# Side-chain swaps in a minibinder against a DUF177 protein

The target is a DUF177 domain-containing protein, or possibly one domain of it, from the Cyanobacteriota/Melainabacteria group. Its binding site spans strands, helices and loops, and a 94-residue minibinder met it mainly with helices 1 and 3. All structures and outcomes here were computed, and none was measured in an experiment.

Target sequence: MKIDLTKLVQKIGEEADIEETLDQARISSQEDGLQVTAPVKINLHLINTGNSVLVRGTVETELELECSRCLKAYNLPVAVKIDEAYGQAVPEKTGKEVELKEEDFVFPIEKDNRIDLSETIRQNLLLAIPIKTLCQEDCKGIKQKGE

Starting binder: SRKRQMEMQLRILRRQIKRLMSIIFQALVMIKDEDLIKKARKLYKELEDLYEAVENADPDVDIDELERRFEELAERVMDFRENVFDKVIEKARQ

Modelled complex:
């Protein structure tokens, strides 16, 4: 999902609001293990801070997860807050001793003053995935012979 | 199996820790305050230590303890990020 920031980038302090519903197929990612199973509702506020554009708001959707005890697929409704920065890539002043991957990076504003919100949404939804995925709190799991 | 369950939990942990590292790096781009930079670097170091513990986990690892450490650290990282964003936005509206 690409957003045109041409007006927003003209003046520091310029603000905009985005309220959209995205098809789950546009956000799902097999590579990241992210299976989105409902429309992705976004409500975002953007502000030009001079050096970057900040994106703040909420994302609501549903994820298909695998239960870590019984291994069955289940759906989890999620509602997450987003705080993301879009801007120029950061010089390596602070991270020379830190080897960060490109996915750890501030998201770029494209030369035509557009941003792609898809990866921002994916990254924040991935953070919503529990370490222990349970289809229900008291899931007893699968009984295996000899276990 | 229990081995598969632990491997899935460790994989999710590694991924989530790396995303928190990215959040700290993003905050470092936006701040000039030396006290905030120092706090960000401390949080990043704690994330590195936790990442190493997860990477080097053996089959005997107390996964519940790693998860507890992650949740505590994640809350501090997210609070820090919110504070940084609040400050940058306030300045931009001036």
């Amino acid at each position: 999902m690409k957003i045109d920031l041409t007006k927003l980038v003209q003046k520091i302090g310029e603000e905009a609001d985005i309220e959209e519903t995205l098809d789950q197929a546009r956000i799902s990612s097999q590579e990241d293990g992210l299976q989105v199973t409902a429309p992705v509702k976004i409500n975002l506020h953007l502000i030009n801070t001079g050096n970057s554009v900040l994106v703040r708001g909420t994302v609501e959707t549903e994820l298909e997860l695998e239960c870590s005890r019984c291994l069955k697929a289940y759906n989890l409704p999620v509602a997450v807050k987003i705080d993301e920065a879009y801007g120029q890539a950061v010089p390596e002043k602070t991270g020379k001793e830190v080897e960060l991957k490109e996915e750890d990076f501030v998201f770029p504003i494209e030369k035509d003053n557009r941003i792609d919100l898809s990866e921002t949404i994916r990254q924040n939804l991935l953070l919503a995935i529990p370490i222990k995925t349970l289809c229900q709190e008291d899931c007893k799991g699968i009984k295996q012979k000899g276990e | 199996s229990r081995k598969r369950q632990m491997e899935m939990q460790l994989r999710i942990l590694r991924r989530q820790i790396k995303r928190l590292m990215s959040i700290i790096f993003q905050a470092l781009v936006m701040i000039k305050d030396e006290d905030l930079i120092k706090k960000a670097r401390k949080l990043y170091k704690e994330l590195e230590d936790l990442y190493e513990a997860v990477e080097n986990a053996d089959p005997d690892v107390d996964i519940d303890e790693l998860e507890r450490r992650f949740e505590e650290l994640a809350e501090r990282v997210m609070d820090f990020r919110e504070n940084v964003f609040d400050k940058v936005i306030e300045k931009a509206r001036q």

Each round applied one or more swaps to the running best and was judged against it. Swapped residues always belong to the binder, and the residues they touch belong to the target.

## Round 1: S22R

S22, in helix 1, hydrogen-bonded to the backbone of target D104. With S22R, the binder was predicted to hold the target more firmly, and this became the running best.

The arginine gave up that bond and packed against F105, probably helped by its longer reach. Binder Q16 also gained contact with target I131, and binder R81 a hydrogen bond to target N124.

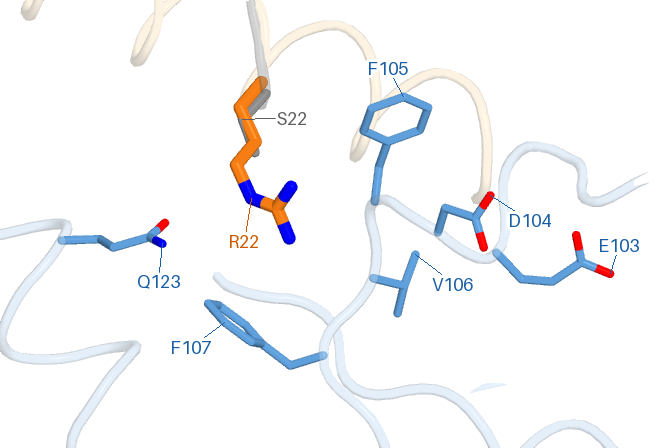
S22R near target D104, F105 and Q123, with the old side chain gray, the new one orange and target residues blue. These views use one predicted model apiece and draw its polar contacts as dashes; the text follows the consensus of the predictions, so the two can differ.

## Round 2: R93I

R93, in helix 3, formed a salt bridge with target E15, hydrogen-bonded to H45 and leaned on I47. The predicted effect of R93I on binding was a reduction, so it was dropped.

Isoleucine kept the I47 contact but could make neither polar bond, suggesting that packing alone falls short here.

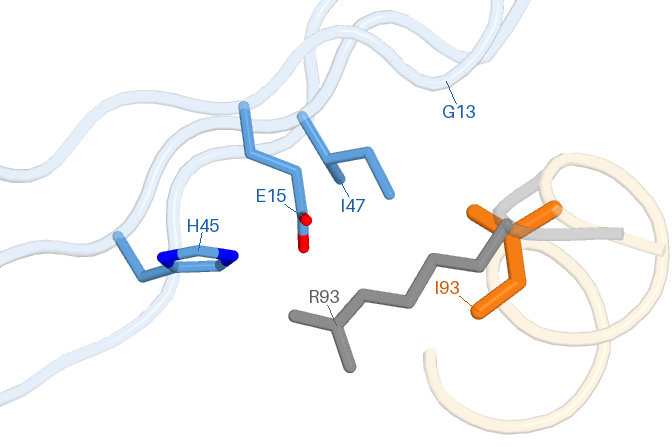
R93I with target E15, H45 and I47.

## Round 3: I12V+Q16E+R93S

I12 and Q16, in helix 1, both touched target I131, and Q16 hydrogen-bonded to the backbone of L126, L127 and I129. R93 had its E15, H45 and I47 contacts. Predicted engagement by this variant waned sharply, and it was discarded.

No reliable bound arrangement emerged, so the blame could not be apportioned. One suspect was Q16E, since a charged glutamate cannot donate hydrogen bonds to backbone carbonyls as glutamine can.

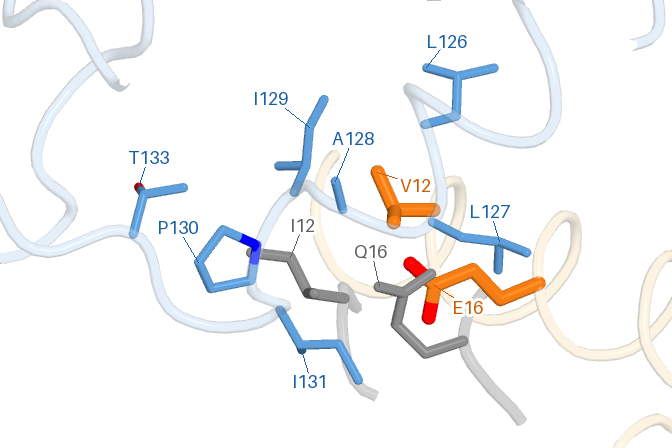
Q16E and I12V beside target L126, L127, I129 and I131.

## Round 4: R81F

Binder R81, in helix 3, lay against target D83 and hydrogen-bonded to its backbone and to N124. According to the structural model, R81F greatly decreased binding, and arginine stayed.

The binder could no longer be placed with confidence. An aromatic ring with no hydrogen-bond donors was probably a poor fit for this polar, acidic patch.

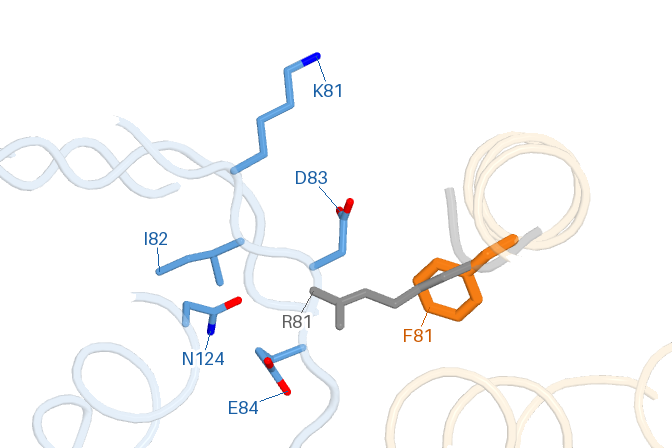
R81F with target D83, E84 and N124.

## Round 5: Q9D+Q16R+F25W

Along helix 1, Q9 touched target I131 and K132, Q16 bonded to three backbone positions, and F25 rested on F105. The trio was predicted to hurt binding badly and was set aside.

D9 made no lasting contact, R16 kept only the I129 backbone bond of the three, and W25 stayed on F105. Binder I12 and L13 came off target I131, suggesting that this stretch of helix had loosened.

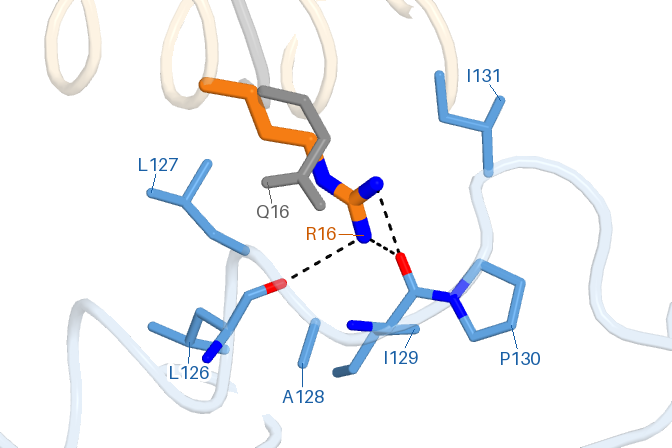
Q16R beside target L126, L127, I129 and I131.

## Round 6: Q5R+V88A+R93E

Q5, in helix 1, touched target S68 and R69. In helix 3, V88 sat on T49 and L54, and R93 paired with E15. With these swaps, the modelled binder held the target less firmly, and they were dropped.

R5 and A88 only grazed the target, while E93 put a negative charge beside E15. Lost packing and repulsion may both have contributed.

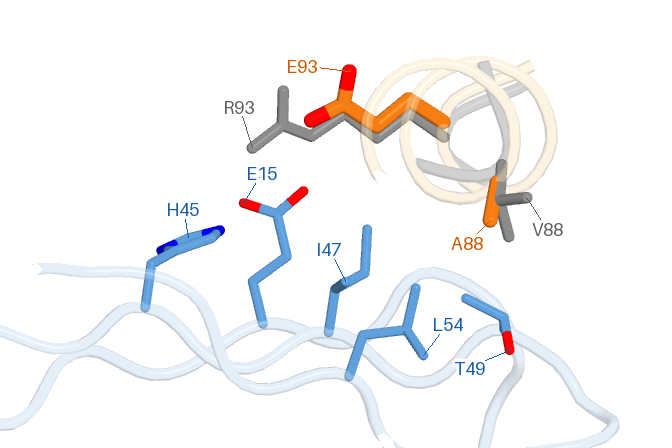
R93E and V88A with target E15, I47, T49 and L54.

## Round 7: R4F+L13F+I23K

In helix 1, R4 formed a salt bridge with target E66 and touched L71, L13 rested on I131, and I23 brushed L127. The computed effect on binding was a reduction, leaving the running best unchanged.

Both phenylalanines kept the hydrophobic contacts, but the E66 bridge disappeared. K23 bonded to D83, E84 and N124, while binder R81 lost its packing on D83 and its bond to N124. The two positive side chains may have competed for one patch.

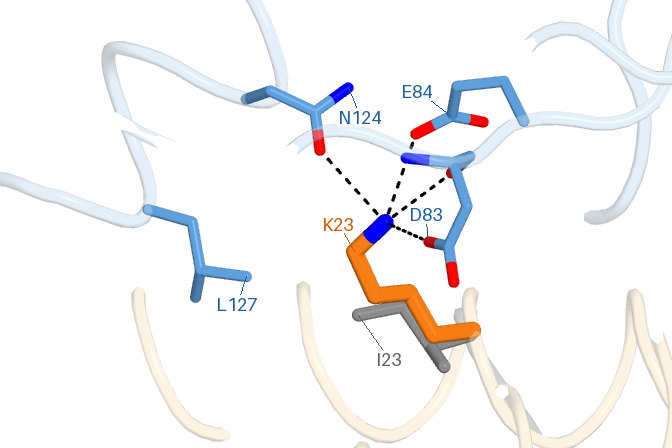
I23K near target D83, E84, N124 and L127.

## Round 8: I89S

I89, in helix 3, packed against target I47, L54 and R56. Predicted engagement by the I89S variant remained about the same, and the swap was not kept.

Serine scarcely reached those residues, but binder F85 gained contact with target R56, perhaps offsetting the loss.

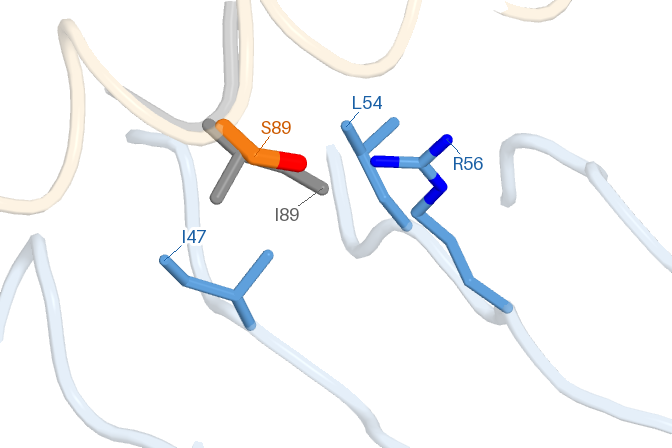
I89S with target I47, L54 and R56.

## Round 9: R19H+E67Q+F85Y

R19, in helix 1, lay on target L126 and L127. In helix 3, E67 touched I131 and formed a salt bridge with K132, while F85 covered L54, D83 and E84. In the model, these swaps decreased binding substantially and were discarded.

H19 touched Q123 and L127, and Y85 kept the old contacts, but neutral Q67 lost K132. Binder Q16 and F70 also left target I131, so a weaker grip on that loop was a plausible cause.

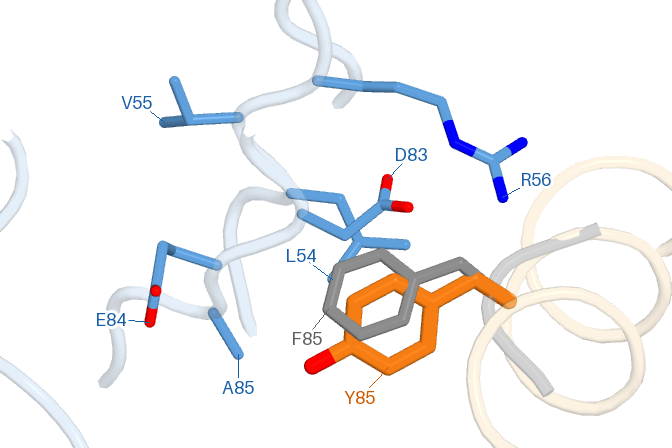
F85Y with target L54, D83 and E84.

## Round 10: A92Y

A92, late in helix 3, touched target I47 and T49. A92Y was predicted to make little difference to binding and was not carried forward.

Tyrosine touched only T49, which binder V88 stopped contacting. The extra bulk apparently added no useful packing.

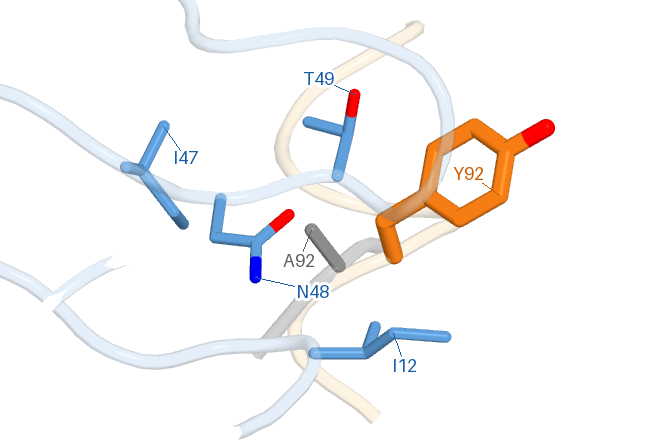
A92Y with target I47 and T49.

## Round 11: Q9Y+F25G+Q26T

In helix 1, Q9 touched target I131 and K132, F25 rested on F105, and Q26 hydrogen-bonded to E84 and the F105 backbone. With all three swaps, the binder was predicted to hold the target more firmly, making this the running best.

Y9 kept both contacts and added packing and a hydrogen bond at S68. G25 hardly touched the target, and T26 retained only the backbone bond, while binder R22 gained a salt bridge with target E84. Tyrosine's span across two loops may have helped, though no swap was tested alone.

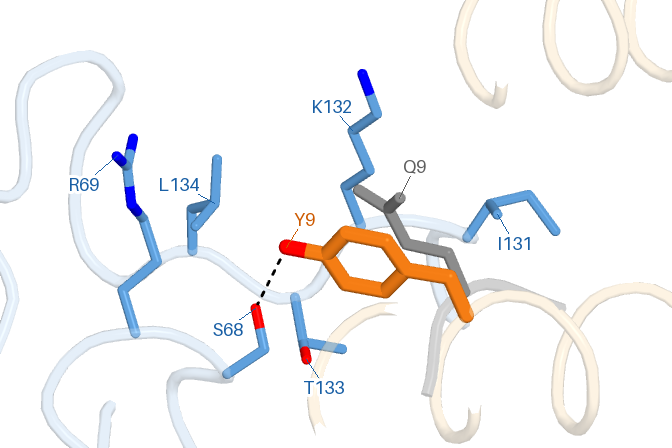
Q9Y with target S68, I131 and K132.

## Round 12: D64P+E67Q+F85I

In helix 3, D64 and E67 both formed salt bridges with target K132, and F85 covered L54, D83 and E84. The predicted effect was a large reduction in binding, so all three swaps were dropped.

Neither P64 nor Q67 kept a steady contact, and I85 touched only L54 and R56. Losing both bridges probably mattered, and proline may also have disturbed the helix.

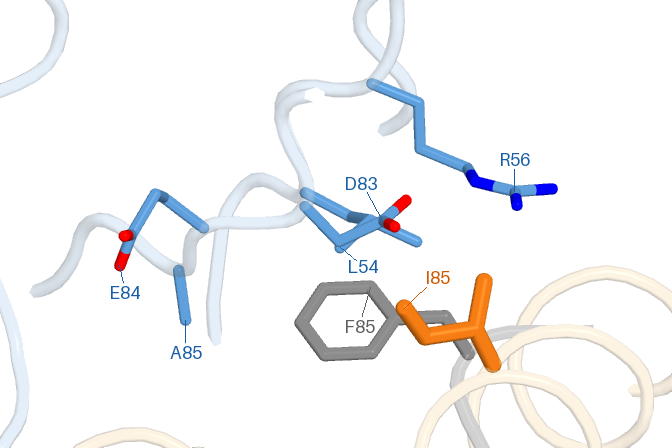
F85I with target L54, R56, D83 and E84.

## Round 13: Q5E+R19L+E48Q

Q5 touched target S68, while R19 hydrogen-bonded to Q123 and lay on L126 and L127. E48, in helix 2, had no regular partner. Modelled engagement by this variant intensified, and it became the running best.

E5 formed a salt bridge with R69, L19 packed against Q123, L126 and L127, and Q48 still made no steady contact. Binder L20 also settled onto target L127. Charge pairing and leucine packing were both plausible contributors.

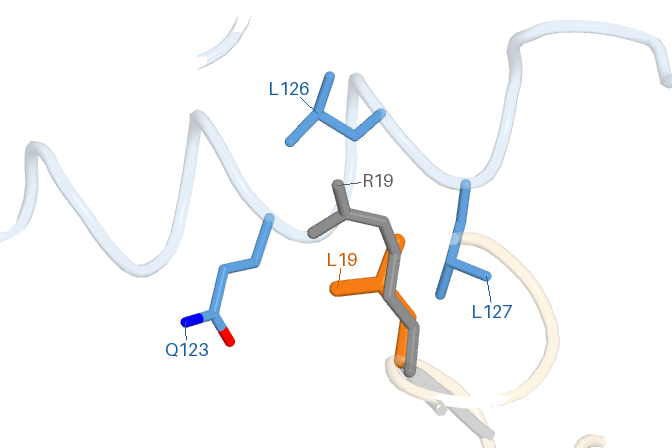
R19L with target Q123, L126 and L127.

## Round 14: E5H+R81E+R93Q

Binder E5, R81 and R93 formed salt bridges with target R69, D83 and E15, respectively. According to the model, these swaps decreased binding, and they were not kept.

All three bridges vanished. H5 hydrogen-bonded to the S68 backbone and Q93 to E15, while E81 set a like charge beside D83. Poorer charge matching was the likely cost.

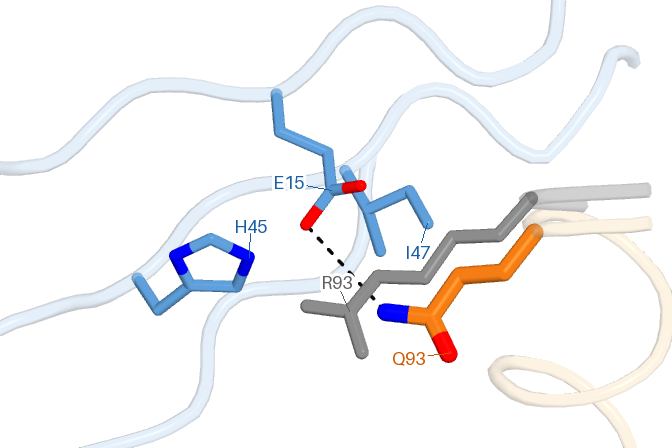
R93Q with target E15, H45 and I47.

## Round 15: R15K+L20M+E82D

In helix 1, R15 grazed target D32, L126 and I129, and L20 packed on L127. E82, in helix 3, shared a backbone hydrogen bond with R56. The combination was predicted to hurt binding and was dropped.

K15 bonded to the D32 backbone, but M20 nearly lost L127, as binder Q16 lost its backbone bond there. D82 paired with target K81 yet sat close to the negative D83. Either the looser hold on L127 or that repulsion could have been responsible.

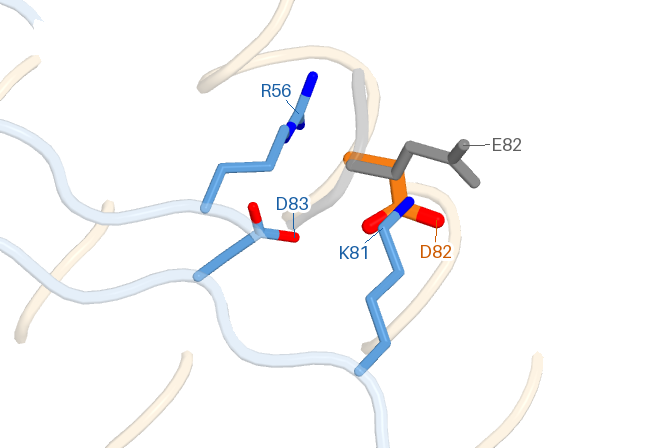
E82D with target R56, K81 and D83.

## The overall best design

The best design came from round 13 and carried Q5E+Q9Y+R19L+S22R+F25G+Q26T+E48Q. It was predicted to bind far better than the start, with a confidently modelled interface.

Final binder: SRKREMEMYLRILRRQIKLLMRIIGTALVMIKDEDLIKKARKLYKELQDLYEAVENADPDVDIDELERRFEELAERVMDFRENVFDKVIEKARQ

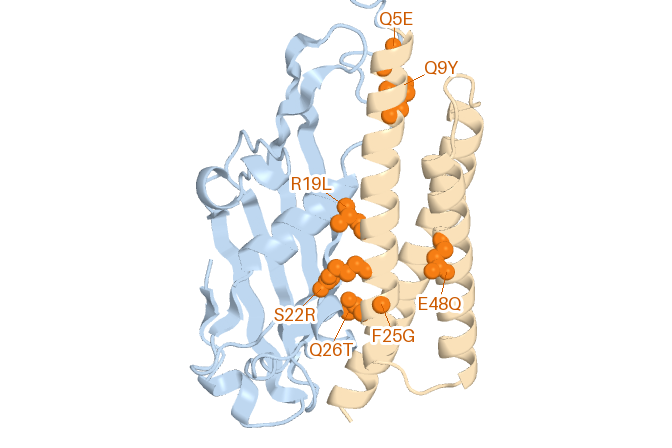
The final complex, with the target pale blue, the binder pale orange and side chains that differ from the start as orange spheres.

## What this target wants

The predictions favored hydrophobic packing around target I131, from binder Y9, I12, L13 and F70, and around L126 and L127, from binder L19 and L20. Between them, glutamine at 16 bonded to the target's backbone. Arginine at 22 reached target F105 and E84, and binder F85 covered target L54.

They also favored matched charges: binder acids at 64 and 67 for target K132 and at 5 for R69, and binder arginines at 81 for target D83 and at 93 for E15. Single swaps supported the arginines at 22, 81 and 93, while the other preferences rest on grouped swaps or contacts alone.

The predictions argued against hydrophobic replacements at 81 or 93 and, less directly, against acids there, a charge at 16 or loss of the K132 bridges. Binder positions 89 and 92 each tolerated the one swap tried.